Designing an antibody against the NLRC4 CARD

A mostly helical surface that mixes acidic and basic side chains with exposed aliphatic and aromatic ones poses a double problem. A binder must cover the nonpolar groups while compensating any polar groups that it takes out of water. The surface here belongs to isoform 4 of NLR family CARD domain-containing protein 4 (NLRC4), and the binder is an antibody Fv.

Target sequence: MNFIKDNSRALIQRMGMTVIKQITDDLFVWNVLNREEVNIICCEKVEQDAARGIIHMILKKGSESCNLFLKSLKEWNYPLFQDLNGQSLLTA

Starting design: VH: EVQLLESGGGVVQPGGSLRLSCAASGFTFDNKLMNWVRQAPGRGLEWVSAITVLHSHTYYADSVKGRFTISRDNSKNTLYLQMNSLRAEDTAVYYCAKTEVRQLGGLYTIYFAYWGQGTLVTVSS VL: DIVMTQSPLSLPVTPGEPASISCRSSQSYDEYLAGDGLDWYLQKPGQSPQLLIYLASNRYSGVPDRFSGSGSGTDFTLKISRVEAEDVGVYYCMQIDHPRATFGQGTRLEIK

Co-folded model of the target and the binder:
């Protein structure tokens, strides 16, 4: 949870709509998001608003959902995951 | 109750193509992750490909990436695998597999709960 | 890529005796990351694989009590407390790092 909170601005700016769709598909498969929640996120025309939507929902759903989000981000946008994870290690 | 039936296997020359089908019944097909897993004769199991639901995102093993295409038709409850540029090492029984997701103690897990009976693909000169 | 290593690869057993199969993962199992899991599958002769154990230690529905799984980190074990004739087949461990699944080589269990 703290990793996502601490990096939310970078996530919003850098995820991209294609990655958001890939992640919501994974989260739907894992039963973290239902079909309506995915539609709410993926109906946003501005990708930053979709990114805010997914981040808000996973933070409300708890640490397990956040870990699933990070696992999916690692698969679909490894450079971003690696940058944020490496940045976190440097500040720890 | 859950049934998965693969078809479309056969003998094909190297460089050839085949299309496999998996007919599904007994569950809600259009909200499940579906997979192909193969087993070469006398060998172990190898995961091949998966397809998600809402946006039909696809995943491939490195050994088949660029040559195989997984797809689904939710109106027909059918999973497909288009296999192009076939090689001898693609010779295997191909299984269709359905996942289940469980939440235990706050952890989510995915496993292959149901498997079809398989269809044999033979790639030989 | 995850590599799953099983031991032994061939396991002859006298009916009624216990059996133990080991599986080692090249990556540490992280029980806090969702989608990760260590499963055990049985493929009986001429049949498709069937799930026995999921998340290292949980028996799937309909699996007899004589099957149990244990382990964590990189080392996992499937135990059969008393082998029966219908237990003959090849046992596979599998680790899923969603979306990818990796199977061990298999352990062929035979009746002596």
């Amino acid at each position: 949870m703290n990793f996502i909170k601490d990096n939310s601005r970078a996530l919003i700016q850098r995820m991209g709509m294609t990655v958001i769709k890939q992640i919501t598909d994974d989260l739907f498969v894992w039963n973290v998001l239902n079909r309506e929640e995915v539609n709410i996120i993926c109906c946003e025309k501005v990708e930053q608003d979709a990114a805010r939507g997914i981040i808000h929902m996973i933070l409300k759903k708890g640490s397990e959902s956040c870990n699933l989000f990070l696992k999916s981000l690692k698969e679909w946008n490894y450079p971003l995951f690696q940058d944020l994870n490496g940045q976190s290690l440097l500040t720890a | 109750e859950v049934q998965l039936l693969e078809s479309g296997g056969g003998v094909v020359q190297p460089g050839g193509s085949l299309r496999l089908s998996c007919a599904a019944s007994g569950f809600t097909f259009d909200n499940k992750l579906m997979n192909w897993v193969r087993q070469a004769p006398g060998r172990g199991l190898e995961w091949v490909s998966a397809i998600t639901v809402l946006h039909s995102h696809t995943y491939y093993a490195d050994s088949v990436k660029g040559r195989f295409t997984i797809s689904r038709d939710n109106s027909k409850n059918t999973l497909y695998l288009q296999m192009n540029s076939l090689r001898a090492e693609d010779t295997a029984v191909y299984y269709c597999a359905k996942t289940e997701v469980r939440q235990l103690g706050g952890l989510y897990t995915i496993y292959f709960a149901y498997w079809g009976q398989g269809t044999l693909v033979t790639v030989s000169s | 890529d995850i590599v799953m290593t099983q031991s032994p690869l061939s396991l002859p057993v006298t009916p009624g005796e216990p059996a133990s199969i080991s599986c080692r993962s090249s990556q540490s199992y992280d029980e806090y990351l969702a989608g990760d899991g260590l499963d055990w599958y049985l493929q009986k002769p001429g049949q498709s694989p069937q799930l026995l154990i999921y998340l290292a230690s949980n028996r799937y529905s309909g699996v007899p009590d004589r099957f149990s799984g244990s382990g964590s980190g990189t080392d996992f074990t499937l135990k059969i407390s008393r082998v029966e004739a219908e237990d003959v087949g090849v046992y596979y461990c599998m680790q899923i790092d969603h979306p990818r699944a990796t199977f061990g080589q298999g352990t062929r269990l035979e009746i002596k």

Numbering runs sequentially along each chain, without an antibody numbering scheme. Binder residues are marked heavy or light, and all others belong to the target. Every structure and every verdict on binding comes from computation, not measurement. Each variant is made from, and compared with, the best design so far, called the working design.

1. Heavy V53P is predicted to be helpful and enters the working design. Valine in this CDR-H2 position rests on F28, whereas proline reaches both F28 and V29. Heavy N31 gains a hydrogen bond to R35, although heavy L54 and heavy S56 lose backbone bonds to D25. The proline ring may set the loop against the nonpolar patch well enough to repay those losses.

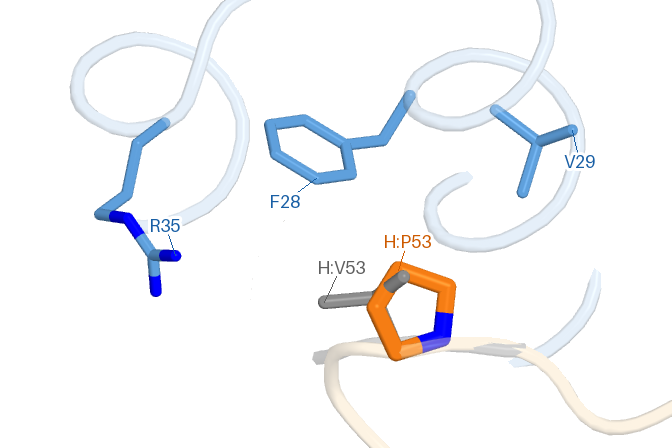
Heavy V53P beside F28, V29 and R35, with the old side chain gray, the new one orange and target residues blue. Each close-up shows one of several predicted models, with close polar atoms joined by dashes; the text goes by what most predictions agree on, which may be fewer bonds.

2. With heavy L54M/V101L and light L33Y, predicted affinity decreases. Heavy M54 adds contact with R35 and light Y33 with K74, but heavy L101 loses valine's contact with W30, and heavy N31 no longer bonds to R35. Larger side chains reach new neighbors without necessarily fitting better, though no single replacement can be blamed.

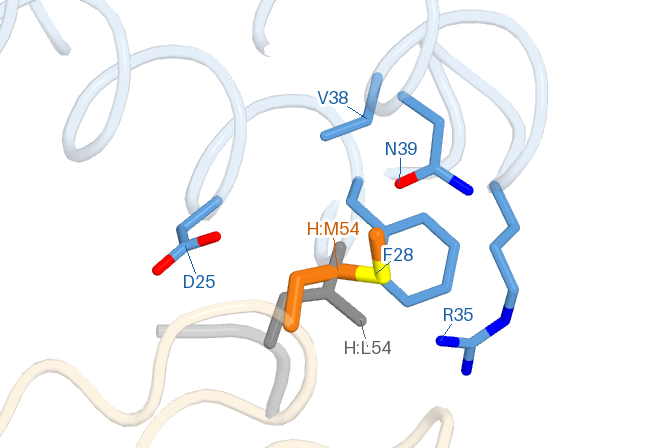
Heavy L54M among D25, F28, R35 and V38.

3. Light L33I leaves predicted binding unchanged, so leucine stays. This CDR-L1 side chain trades contact with K71 for contact with N67, apparently an even exchange between two polar neighbors.

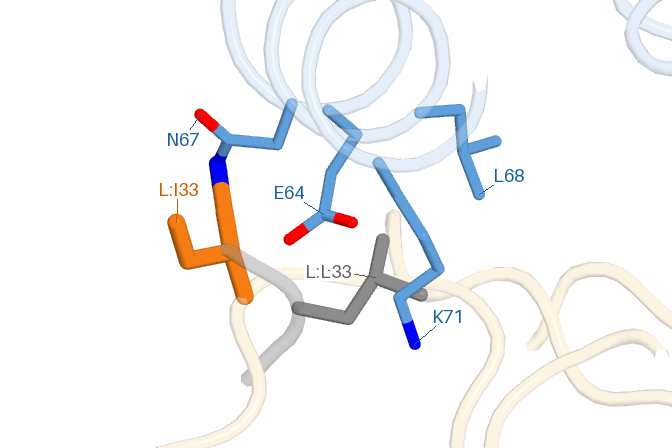
Light L33I near E64, N67, L68 and K71.

4. Heavy L33I scores far below the working design. Both isomers touch V29 from CDR-H1, but heavy T52 loses V29, heavy H57 loses W76, and heavy N31 loses its bond to R35. Isoleucine branches at the beta carbon, next to the backbone, and bulk there may displace the surrounding loops.

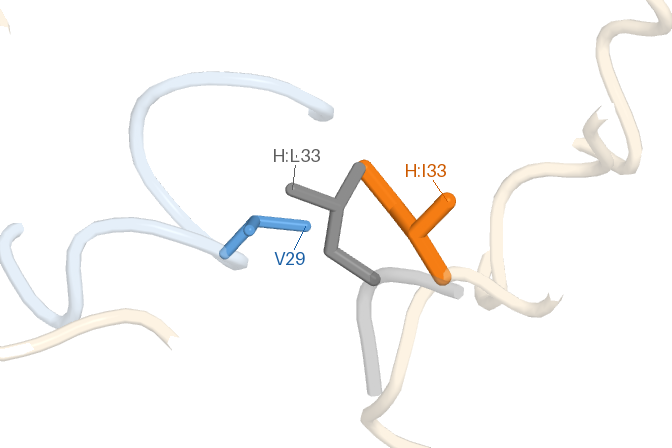
Heavy L33I next to V29.

5. For heavy L33V/T52R, predicted binding is greatly reduced. Valine still meets V29, but is again beta-branched. Arginine gives up threonine's hydrogen bond to D25 and its contact with V29 for a salt bridge to D26, while heavy H55 also loses its bonds to D25. The new charge pair seems unable to offset the combined disruption.

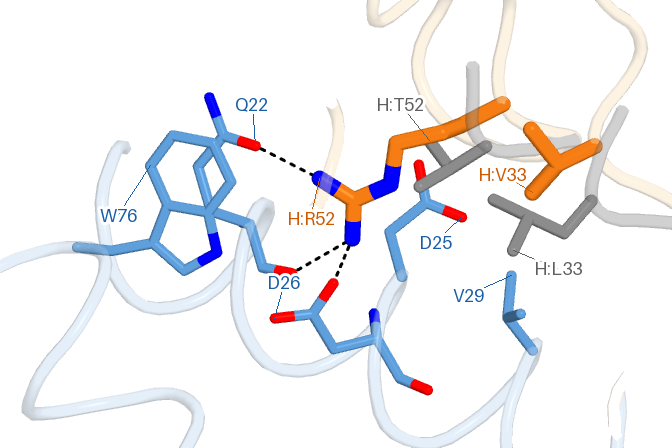
Heavy L33V/T52R with D25, D26, V29 and W76.

6. Heavy Y59M with light L33F is predicted to be harmless, but brings no gain and is not kept. Methionine lies against E75 and W76 as tyrosine does, without the hydrogen bonds to D26 and W76. Light F33 adds N67 to its contact with K71. Either those bonds contribute little or the added packing compensates.

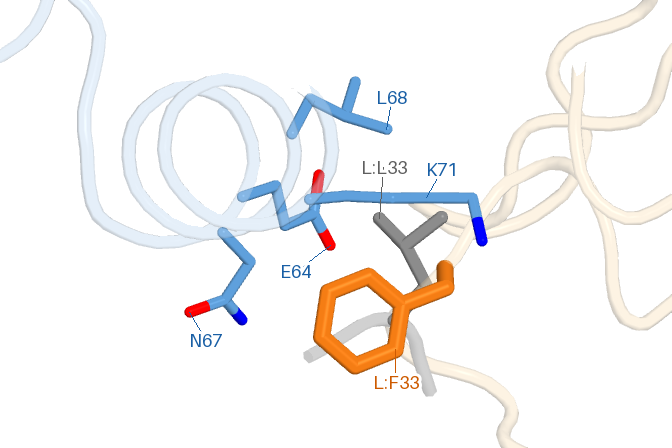
Light L33F alongside N67, L68 and K71.

7. Light Y32A/H98M scores level with the working design, which stands. Alanine gives up tyrosine's contacts with N67 and L70, while methionine in CDR-L3 extends a contact with W30 to D26 and V29. A loss and a gain may cancel, or both may be minor.

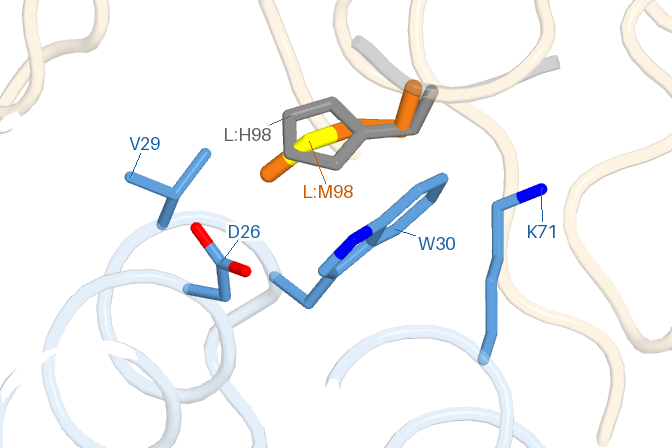
Light H98M facing D26, V29 and W30.

8. Predicted affinity holds steady with heavy N31Y, and asparagine is retained. Tyrosine keeps the contact with F28 but not the hydrogen bond to R35, and the salt bridge from heavy D30 to R35 also goes. Such links may be worth little when water can take their place.

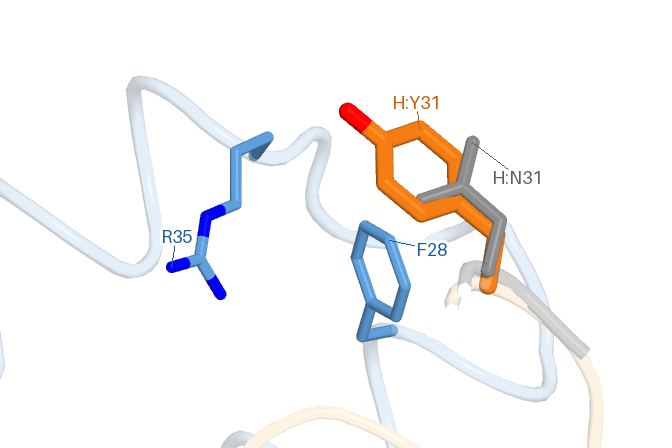
Heavy N31Y beside F28 and R35.

9. Heavy Y59Q is predicted to be harmless and is not carried forward. Glutamine still touches W76, but lacks tyrosine's contact with E75 and its hydrogen bonds to D26 and W76. Together with variant 6, this suggests that those bonds are dispensable.

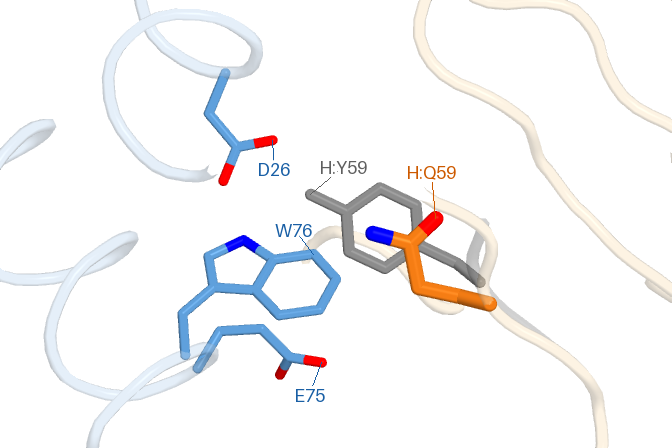
Heavy Y59Q near D26, E75 and W76.

10. Heavy L33I/L107F with light L33T sharply decreases predicted affinity. Heavy F107 and light T33 only graze E64 and K71, respectively, where the leucines sit snugly. Heavy I33 keeps V29, but heavy T52 loses that contact, as in variant 4. Since heavy L33I is very harmful alone in the predictions, it could account for much of the drop.

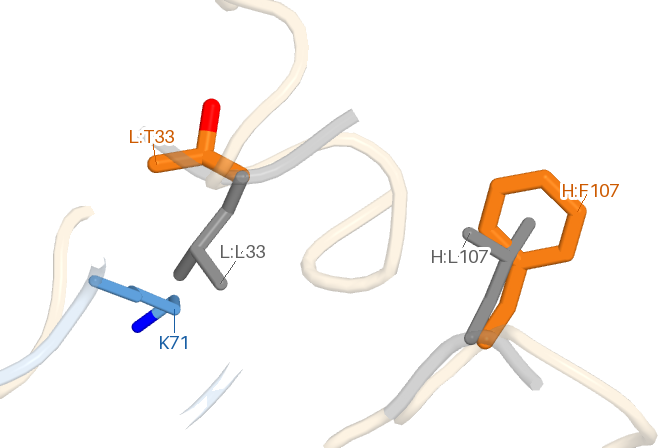
Light L33T and heavy L107F with K71, the old binder laid onto the new pose.

11. Heavy S56F/V101A scores far above the working design, and both replacements are adopted. Phenylalanine, like serine, merely brushes D25. Alanine in CDR-H3 keeps W30 and releases target N31. Nearby, heavy Q103 gains a hydrogen bond to the W30 backbone and contact with L68, and heavy Y108 reaches K71. A smaller side chain may let CDR-H3 settle closer, but the effects of the two replacements cannot be separated.

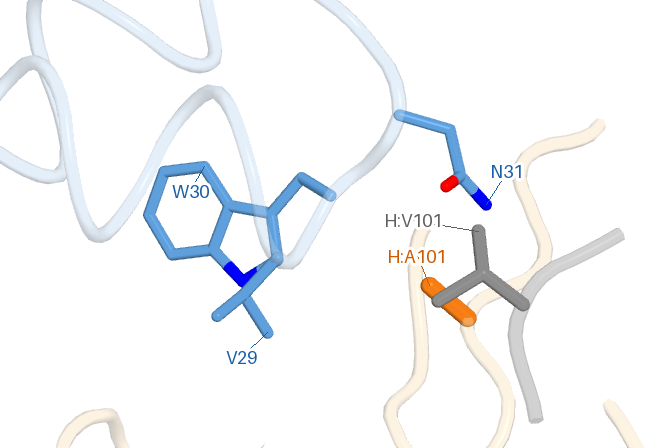
Heavy V101A against target V29, W30 and N31.

12. Heavy T52V/L54P with light Y32F is predicted to be very harmful. Valine resembles threonine in shape but has no hydroxyl to bond with D25. Heavy P54 keeps F28 and V38 and adds D25, while light F32 moves from glancing contacts onto F81. Heavy Q103 loses its bond to W30. The missing hydroxyl is a plausible cause, as is strain from adjacent prolines in CDR-H2.

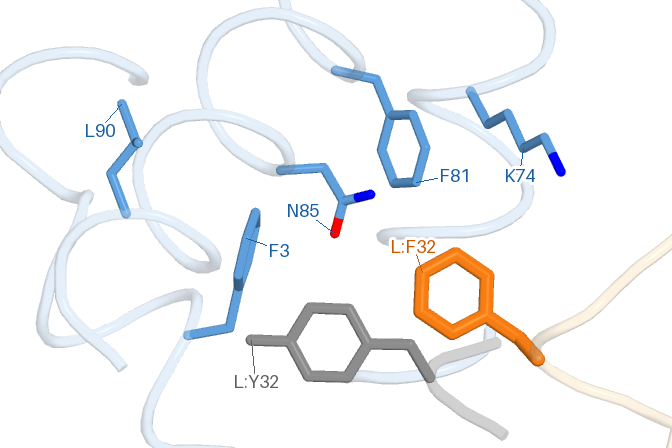
Light Y32F among F3, K74, F81, N85 and L90.

13. With heavy H55G/H57S and light H98F, predicted binding is improved, and all three join the working design. The pose shifts. Glycine retains only histidine's backbone bond to D25. Serine gives up a bond to D25 for bonds to D26 and the Q22 backbone, and touches W76. Light F98 loses histidine's bond to D26 and contact with E75, but covers V29 along with D26 and W30. Smaller CDR-H2 residues and a nonpolar ring may together allow a closer fit.

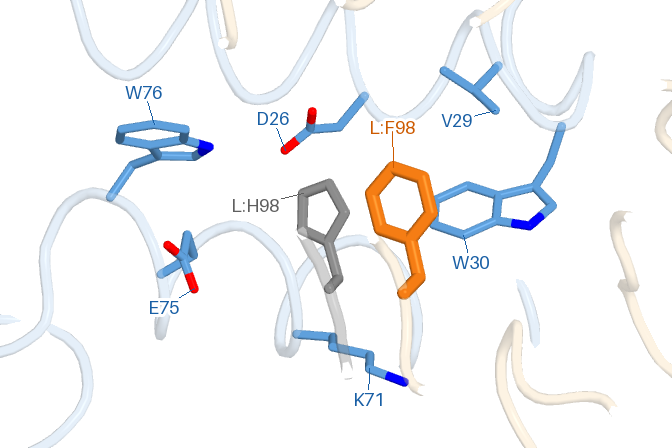
Light H98F with D26, V29, W30 and E75.

14. Heavy F56D/S57Y with light D36F greatly reduces predicted binding. The variant cannot be placed reliably, so only the old contacts offer clues. In the working design, heavy F56 lies along K21, Q22 and D25, heavy S57 bonds to Q22 and D26, and light D36 pairs with K71. Repulsion near D25, crowding by tyrosine and a missing salt bridge are all possible causes.

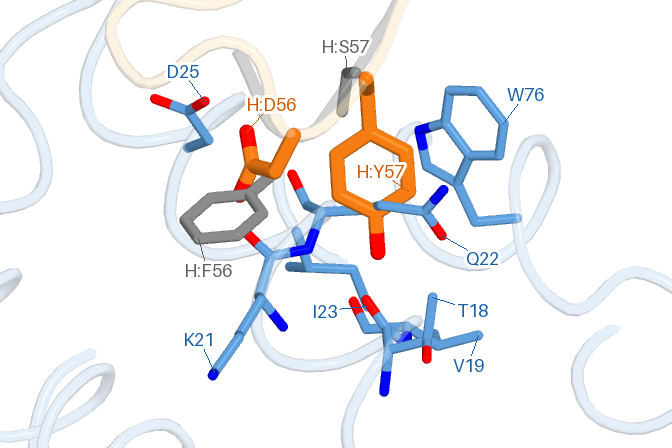
Heavy F56D/S57Y near K21, Q22, D25 and W76, the variant laid onto the earlier design's pose.

15. Predicted affinity decreases steeply with heavy T52L. Leucine touches D25, D26 and V29 just as threonine does, but cannot hydrogen bond to D25. Farther away, heavy A101 loses W30 and heavy Y108 loses V32 and E64. This variant isolates the position and, with variants 5 and 12, suggests a need for a compact side chain bearing a hydroxyl.

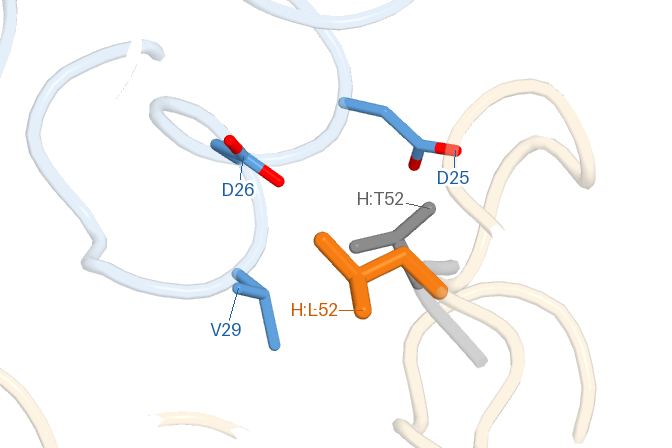
Heavy T52L beside D25, D26 and V29.

16. Heavy L54N/F56P with light R100K scores far below the working design. Asparagine adds a hydrogen bond to D25 but abandons F28. Proline keeps phenylalanine's neighbors, yet has no amide hydrogen to donate, and a backbone bond to Q22 replaces the one to D25. Lysine fails to keep arginine's salt bridge to E75 despite having the same charge. Any of these losses could matter.

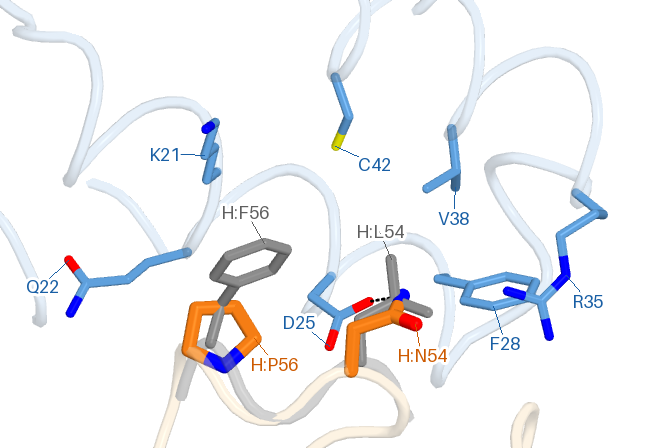
Heavy L54N/F56P among K21, Q22, D25 and F28.

17. After heavy T28P/N31S/L33M, predicted binding is unchanged and the working design stands. Proline drops a marginal contact with R35, serine keeps F28 and bonds to R35, and methionine keeps V29. Heavy L54 loses F28 without evident net cost. Methionine, like leucine, is unbranched at the beta carbon, which may explain why it is tolerated.

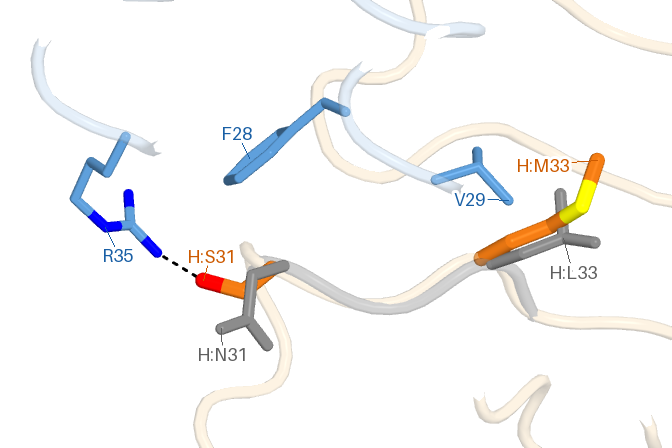
Heavy N31S/L33M with F28, V29 and R35.

The best design overall is variant 13, which carries heavy V53P/H55G/S56F/H57S/V101A and light H98F. Its interface is modelled with confidence, and its predicted binding is greatly improved over the start.

Final design: VH: EVQLLESGGGVVQPGGSLRLSCAASGFTFDNKLMNWVRQAPGRGLEWVSAITPLGFSTYYADSVKGRFTISRDNSKNTLYLQMNSLRAEDTAVYYCAKTEARQLGGLYTIYFAYWGQGTLVTVSS VL: DIVMTQSPLSLPVTPGEPASISCRSSQSYDEYLAGDGLDWYLQKPGQSPQLLIYLASNRYSGVPDRFSGSGSGTDFTLKISRVEAEDVGVYYCMQIDFPRATFGQGTRLEIK

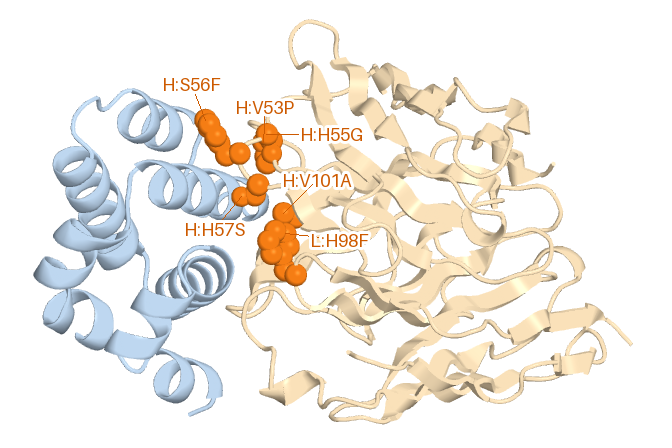
The final complex, with the target pale blue, the binder pale orange and side chains that differ from the start as orange spheres.

The predictions favor a binder that meets the acidic pair D25 and D26 with small hydrogen-bonding side chains and backbone groups from CDR-H2. Heavy T52 is the clearest case, since every variant replacing it fares far worse. Heavy G55, heavy F56 and heavy S57 complete this arrangement, although each arrives alongside other replacements.

Over the nonpolar patch of F28, V29 and W30, they favor hydrophobic residues of particular shapes: proline at heavy 53, leucine or perhaps methionine at heavy 33, and, on evidence from combined changes, leucine at heavy 54, alanine at heavy 101 and phenylalanine at light 98. Heavy Y108 and heavy I110 also cover W30 but are untested. Light D36 and light D97 pair with K71, and light R100 with E75; these charges seem worth keeping, though none is tested alone.

Heavy 31, heavy 59 and light 33 tolerate some variety. The predictions argue most clearly against beta-branching at heavy 33 and against enlarging heavy 52 or removing its hydroxyl. More tentatively, they disfavor extra bulk at heavy 57 or heavy 101, and an acid or proline at heavy 56.